Researcher: A tyrosine on a loop, next to a proline, marks this site on the UPF0212 protein Mhun_0078 from Methanospirillum hungatei JF-1.

The target sequence is: MPDYLVVLESAWTIRDADSVDDAISIAISEAGKRLNPTAKFVEVEAGILSCPYCEEELPCTLIVARTALVGVKMEMKVYKADSEEHARRIALSTIGKALRDIPLEIIEVEEL

The starting 63-residue minibinder is: FKGLAERIAGMSKEEKLKVLGKYRDMTKHMMRLVEKSGDKKAAEEVLDNARIVIFLTRRARRQ

This is the structural model for those sequences.
């Protein structure tokens, strides 16, 4: 049974952000804290690739009146899944439980 | 922007991107107004709308 790499994206609202860099640091730290005991095979980095609001650089972070929206990319290894669909369900269940109220979307699944 | 996903669901990729572009421009305008006001509640609302546009646009691009 193959292993899969599941790539997910979410967007986090960060309140009282002093700068874009500050907001990114807070989002990555919080994601790592929520994911650590639940999904030990998850790597996290900032970025919303191909963001329609950013005309320049990735990662895309929006900041308005000291409130920020930070894109977070997560990569999860799913070992010995029955199928790509099974790997998707495992990843959504595992990360969704850890993040609860933060929207998630799978953007890529790769067989390893 | 409730219901936007459902409203565009039957459209082609090109039609979705055209509609989403209009919503993107609308939210960009609102962001400038909210920045001037400093209203934090409005900032959360406009960013939540921006989140919807971001994910729907990316989803349409992957079609």
């Amino acid at each position: 049974m193959p292993d899969y790499l599941v790539v997910l994206e979410s967007a986090w609202t960060i309140r009282d952000a002093d700068s874009v860099d500050d907001a990114i640091s807070i989002a990555i730290s919080e994601a790592g804290k929520r994911l650590n005991p639940t999904a030990k095979f998850v790597e996290v980095e900032a970025g919303i690739l191909s963001c329609p609001y950013c005309e320049e650089e990735l990662p895309c972070t929006l900041i308005v009146a000291r409130t920020a929206l930070v894109g977070v990319k997560m990569e999860m290894k799913v070992y010995k899944a029955d199928s790509e669909e099974h790997a998707r369900r495992i990843a959504l269940s595992t990360i969704g439980k850890a993040l609860r109220d933060i929207p998630l979307e799978i953007i890529e699944v790769e067989e390893l | 922007f409730k219901g936007l996903a459902e409203r565009i669901a039957g459209m082609s990729k090109e039609e979705k991107l055209k509609v989403l572009g209009k919503y993107r421009d609308m939210t960009k305008h609102m962001m400038r107004l909210v920045e001037k006001s400093g209203d934090k509640k409005a900032a959360e609302e406009v960013l939540d709308n921006a989140r919807i546009v971001i994910f729907l646009t990316r989803r349409a691009r992957r079609q």

How do they meet?

Modeller: All structures and binding outcomes here are computed, not measured. The binder's second and third helices surround target Pro52 and Tyr53, while binder Leu47 rests in a hydrophobic patch including target Leu62, Val64 and Leu69. Helix 3 also forms salt bridges with target Glu9, Arg15, Asp16 and Glu105. Each variant is made from, and compared with, the working design, meaning the best binder so far.

Researcher: What do K18E, K28R, L33I and R61K do together?

Modeller: Predicted affinity stays about level, so the starting design stands. Arg28 keeps the lysine's contact with target Tyr53, adding a hydrogen bond to the Pro52 backbone and a salt bridge to Glu55. Lys61 pairs with target Glu56, where arginine only grazed the loop. Positions 18 and 33 remain outside the interface.

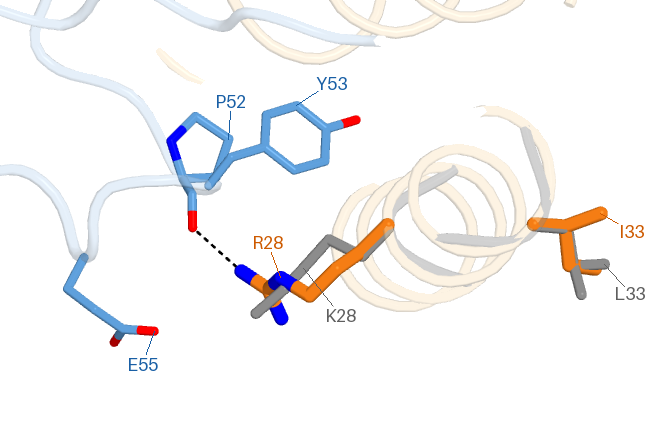
K28R and L33I with target Pro52, Tyr53 and Glu55, showing old side chains in gray, new ones in orange and the target in blue. Throughout, dashed lines are the polar contacts of just the one model drawn; the description keeps to bonds found in a majority of the models.

Researcher: And R24Y, in helix 2?

Modeller: It is expected to help slightly, and is carried forward. Arg24 lay against target Pro52 and Tyr53, whereas the tyrosine touches only Tyr53. Binder Thr57 and Arg58 gain hydrogen bonds to target Tyr53 and Ser50 respectively, so the benefit may come from how the loop is seated.

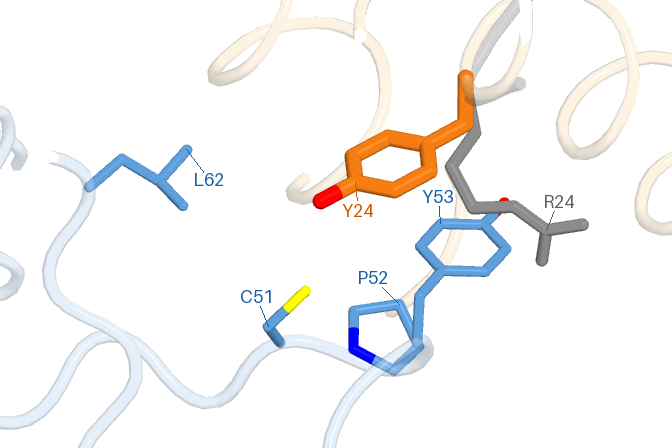
R24Y beside target Cys51, Pro52, Tyr53 and Leu62.

Researcher: How about M31L, I54L, T57V and R58L?

Modeller: Predicted affinity decreases sharply, with no reliable placement on the target. Met31 and Ile54 had touched target Val64 and Pro52 respectively. Valine cannot reproduce Thr57's hydrogen bond to target Tyr53, nor leucine Arg58's salt bridge to target Glu9. Those polar losses are plausible causes, though neither is isolated.

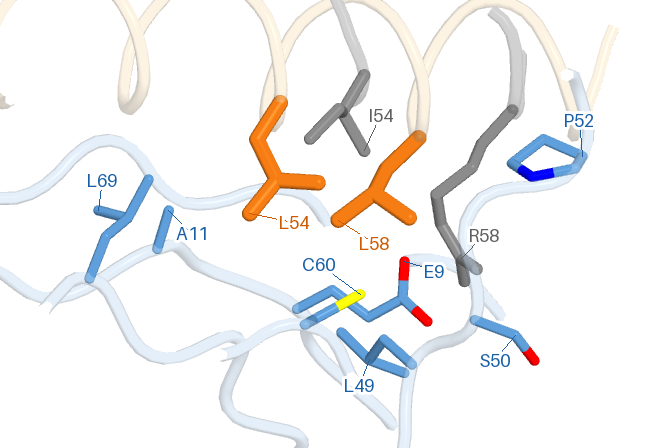
I54L and R58L near target Glu9, Leu49, Ser50 and Pro52.

Researcher: What does K28R do alone?

Modeller: It makes little difference to the prediction and is left out. With Tyr24 in the binder, neither lysine nor arginine at 28 consistently reaches the target.

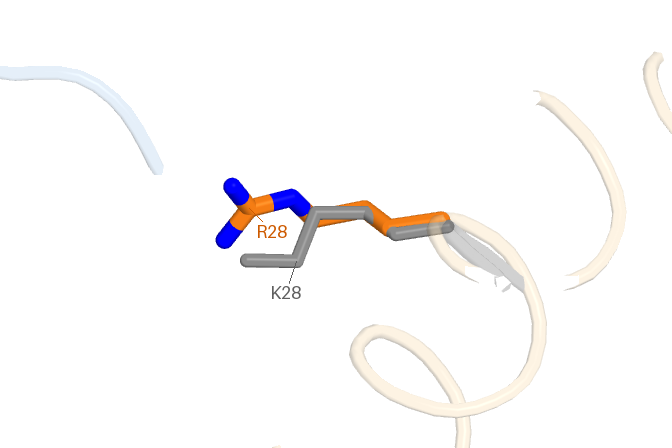
K28R, with no target residue close enough to draw.

Researcher: What about R7E, Y24R, H29L and D39S?

Modeller: This variant comes out far behind in the prediction, its docking uncertain. Of the replaced residues, only Tyr24 touched the target, at Tyr53. Arginine also made that contact in the starting design, so the contacts do not explain the drop.

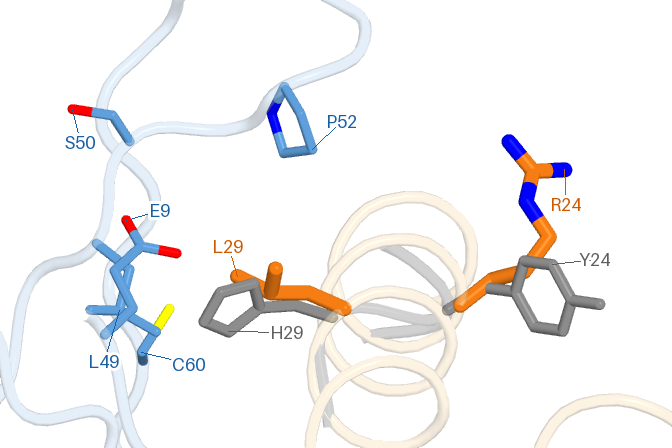
H29L and Y24R, with the old binder overlaid on the new pose, near target Glu9, Leu49 and Pro52.

Researcher: And A9K, Y24R, K28R and R61K?

Modeller: Predicted affinity increases slightly, making this the working design. Arg24 again covers target Pro52 and Tyr53, and Arg28 now lies along target Tyr53 and hydrogen-bonds to its backbone. Binder Thr27, Met31 and Ala50 also close around that tyrosine. This enclosure may outweigh the loop hydrogen bonds lost from binder positions 57 and 61. Lys9, in helix 1, makes no lasting contact.

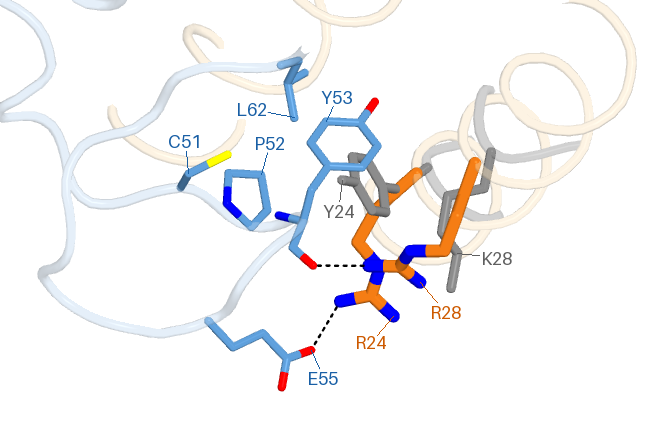
Y24R and K28R beside target Pro52, Tyr53 and Glu55.

Researcher: What happens with K22F?

Modeller: It is expected to hurt badly, leaving no dependable complex. Lys22, in helix 2, did not engage the target, so no lost contact accounts for this.

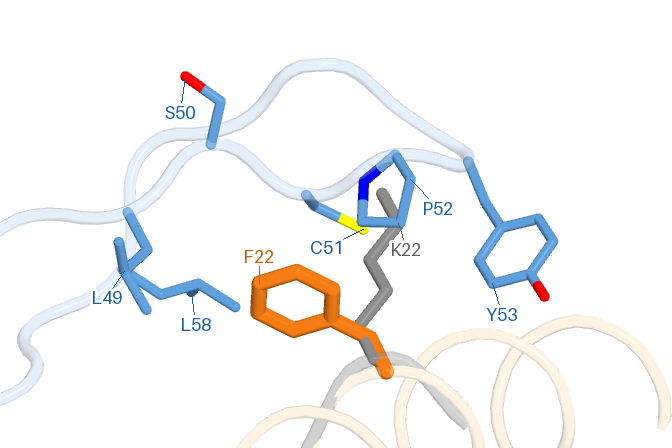
K22F, with the old binder overlaid on the new pose, near target Leu49 through Tyr53 and Leu58.

Researcher: How do R7E, K18E, L33I and D48E fare?

Modeller: They come out far behind in the prediction. None of the new side chains engages the target, yet binder Arg24 and Thr27 lose touch with target Tyr53, despite new hydrogen bonds nearby. The charge reversals might disfavor approach to the site's acidic residues, but that is an inference.

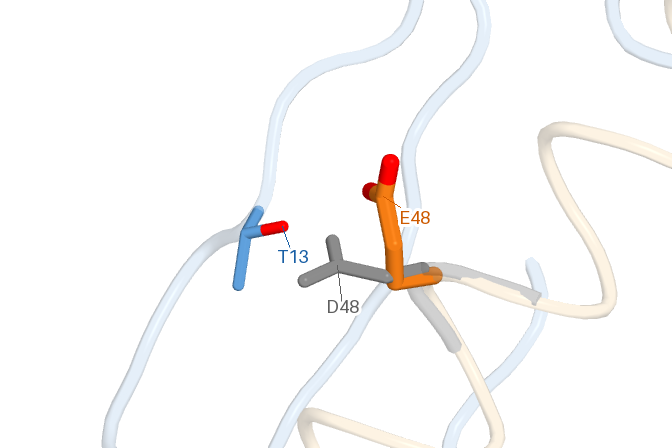
D48E beside target Thr13.

Researcher: What about R24Y, V34I, A50V and F55N?

Modeller: Predicted affinity decreases greatly, and the binder's position becomes uncertain. Val34 touched target Val64, and Ala50 sat against target Tyr53, where valine might crowd. Phe55 covered the target strand from Glu9 to Ala11, which a small polar asparagine would do poorly. R24Y helped slightly earlier, making it a less obvious suspect.

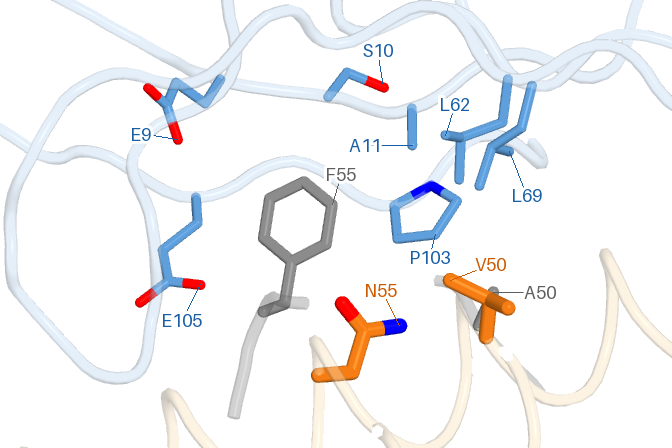
F55N and A50V near target Glu9, Ser10, Ala11 and Leu62.

Researcher: And R28W, H29A, K40Y and R58H?

Modeller: These are expected to hurt severely, and no convincing complex forms. His29 was outside the interface, but Arg28 bonded to the target's Tyr53 backbone, while Lys40 and Arg58 paired with target Asp16 and Glu9. Rings probably substitute poorly for these long, positive side chains.

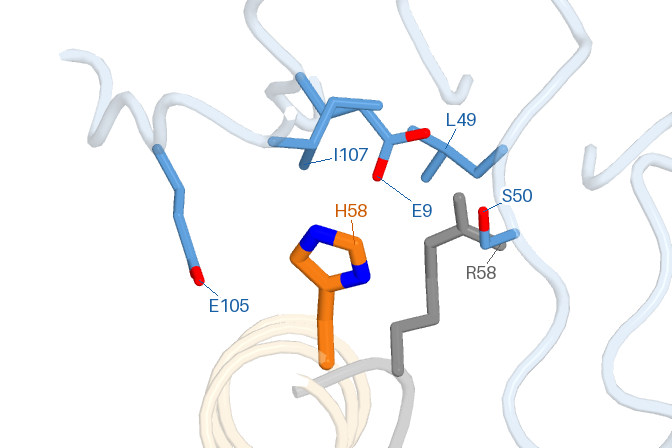
R58H near target Glu9, Leu49, Ser50 and Glu105.

Researcher: What follows from R7E, R28K, H29L and R58Q?

Modeller: Predicted affinity decreases steeply, without a trustworthy arrangement. Arg58 linked target Glu9 and Ser50; glutamine can hydrogen-bond but lacks the charge for a salt bridge. Every replacement of Arg58 so far accompanies a large loss, though always alongside other changes.

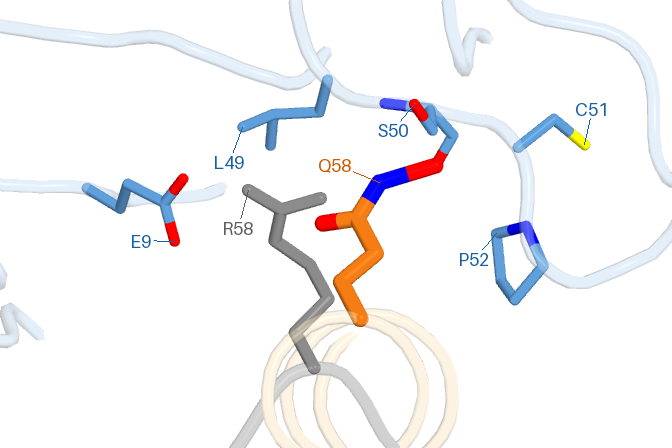
R58Q near target Glu9 and Leu49 through Pro52.

Researcher: What does K18E do alone?

Modeller: It falls far behind in the prediction, with no clear docking. Lys18, in helix 2, had no regular target partner. Long-range repulsion is conceivable, but the first variant tolerated this change, so any such effect depends on context.

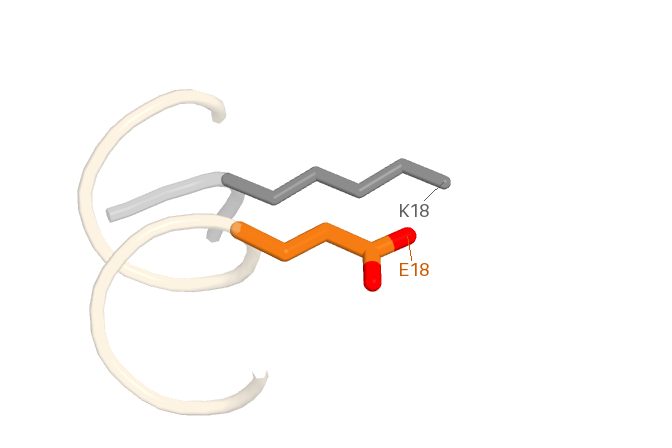
K18E, with no target residue within drawing range.

Researcher: And D48E alone?

Modeller: Predicted affinity is essentially unchanged, and the working design stays. Asp48, in helix 3, only brushed target Thr13, and the longer glutamate finds no lasting partner.

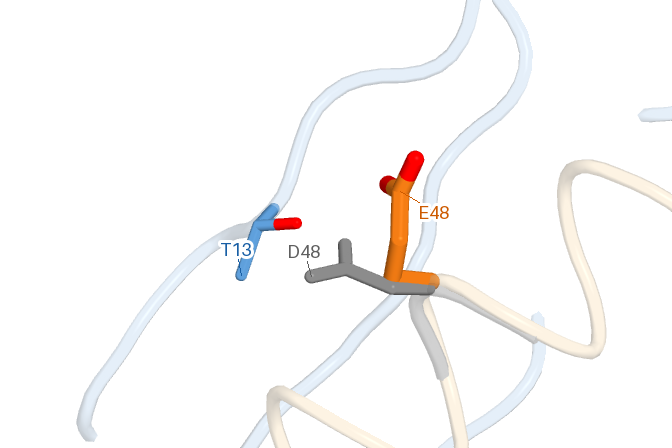
D48E next to target Thr13.

Researcher: How about E35W, G38L, L47R and F55M?

Modeller: The set is expected to hurt greatly, and the complex is poorly defined. L47R puts a charge where leucine filled the target's hydrophobic patch, a likely cost. The variant also removes Glu35's hydrogen bond to the target's Ala65 backbone, a flexible loop glycine and Phe55's ring, so blame cannot be assigned.

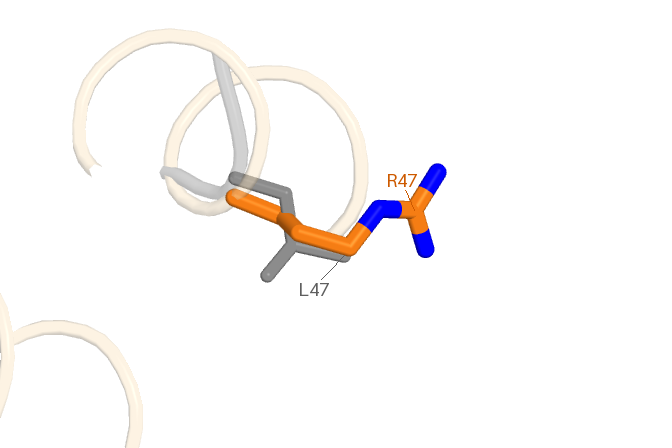
L47R, with the old binder overlaid on the new pose and no target residue near enough to draw.

Researcher: What about R7E, K18E, K22I and R28K?

Modeller: They come out behind in the prediction. Lys28 still touches target Tyr53 but loses arginine's hydrogen bond, and the other changed positions stay off the interface. Binder Phe55 and Thr57 also part from target Glu9 and Pro52 respectively, which may contribute.

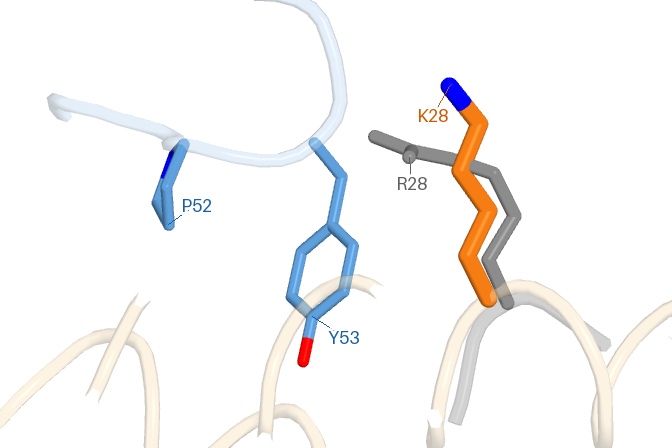
R28K beside target Pro52 and Tyr53.

Researcher: And R28K, V34A, K36A and K40E?

Modeller: Predicted affinity decreases. Ala34 scarcely reaches target Val64, which valine rested against, and Glu40 turns a salt bridge with target Asp16 into a meeting of like charges. Either could contribute. Lys28 again lacks the hydrogen bond, while position 36 stays clear of the target.

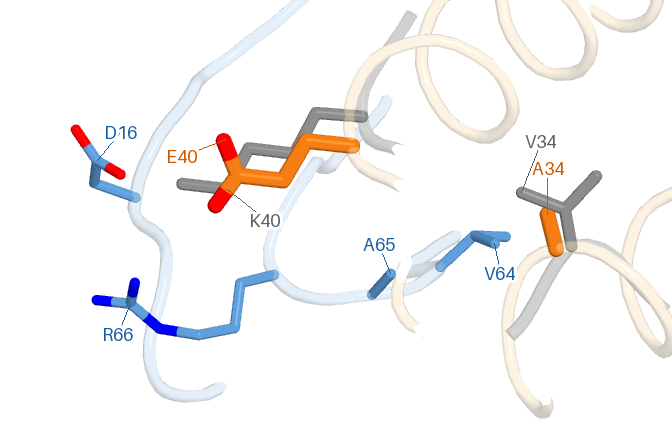
K40E and V34A near target Asp16, Val64, Ala65 and Arg66.

Researcher: What do R28Y, M31Y, V46L and F55R give?

Modeller: A large decrease in predicted affinity, with no settled placement. Met31 fitted between target Tyr53 and Val64, with binder Arg28 beside the former and Val46 skimming the latter. Bulkier replacements may crowd that space, and arginine may cover the target strand less well than Phe55.

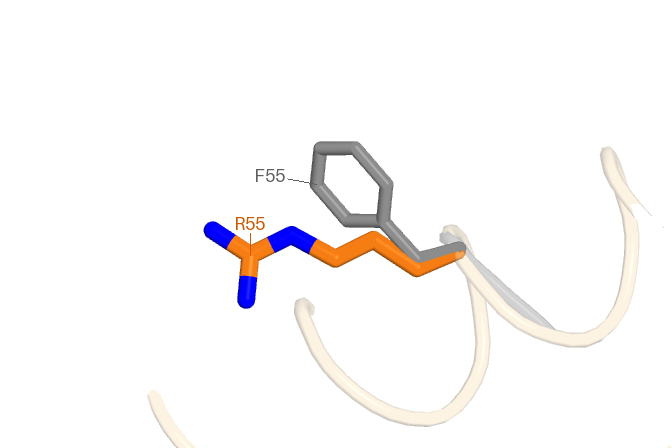
F55R, with the old binder overlaid on the new pose and no target residue in drawing range.

Researcher: What about R28K alone?

Modeller: It comes out about even in the prediction, so Arg28 stays. Lysine keeps the contact with target Tyr53 without bonding to its backbone. That bond therefore seems dispensable, and R28K alone is unlikely to explain the earlier losses.

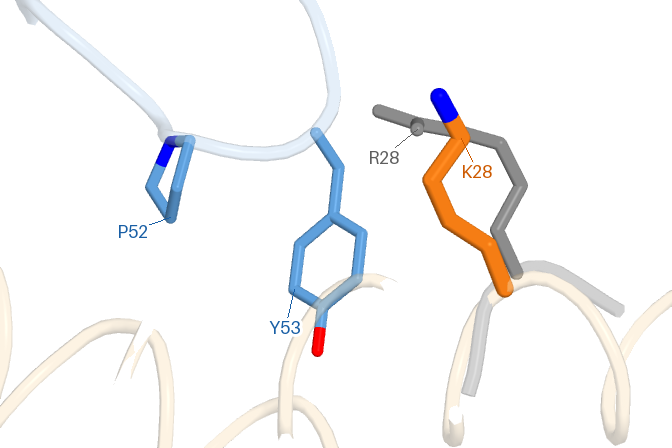
R28K next to target Pro52 and Tyr53.

Researcher: And F1M, K22F, L33I and D48E?

Modeller: This variant comes out ahead in the prediction, and all its changes are kept. None of the new side chains holds a target contact. Binder Arg51 gains one with target Pro103, but that also appeared in variants that did not improve, so the contacts leave the gain unexplained. K22F alone was strongly unfavorable, showing that these predicted effects do not simply add.

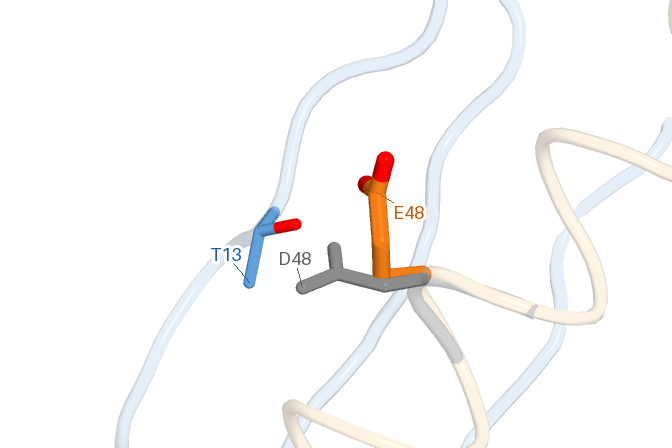
D48E alongside target Thr13.

Researcher: Which design is best overall?

Modeller: That last variant, whose predicted affinity is far above the start's, although its modelled interface is only moderately certain. It carries F1M, A9K, K22F, K28R, L33I, D48E and R61K, with position 24 back to arginine.

Its sequence is: MKGLAERIKGMSKEEKLKVLGFYRDMTRHMMRIVEKSGDKKAAEEVLENARIVIFLTRRAKRQ

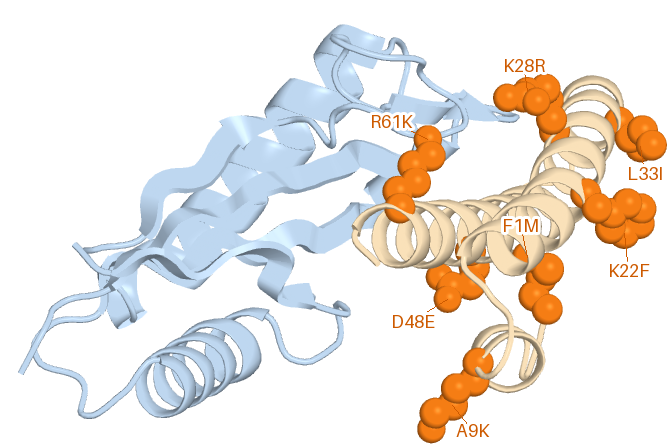
The final complex, with the target pale blue, the binder pale orange and side chains that differ from the start as orange spheres.

Researcher: What does this target want from a binder?

Modeller: The predictions favor enclosing target Pro52 and Tyr53, using long side chains at binder positions 24, 28 and 31, compact Thr27 and Ala50, and hydrophobic Val53 and Ile54. Arginine or tyrosine can serve at 24, depending on context, and arginine or lysine at 28. They also favor nonpolar binder residues, Val34, Ala43 and Leu47, over the patch around target Val64, and binder Phe55 across the target strand from Glu9 to Ala11.

Around that core, the favored designs match charges: binder Lys40 to target Asp16, binder Glu44 to target Arg15, binder Arg58 to target Glu9, and binder Arg59 and Arg62 to target Glu105.

The predictions argue against charging binder position 47, shrinking 34, losing the ring at 55 or removing the positive charge at 40 or 58, though all that evidence comes from combined changes. Even positions outside the interface, such as 18 and 22, can shift predicted affinity greatly, so each change needs judging in the sequence that will carry it.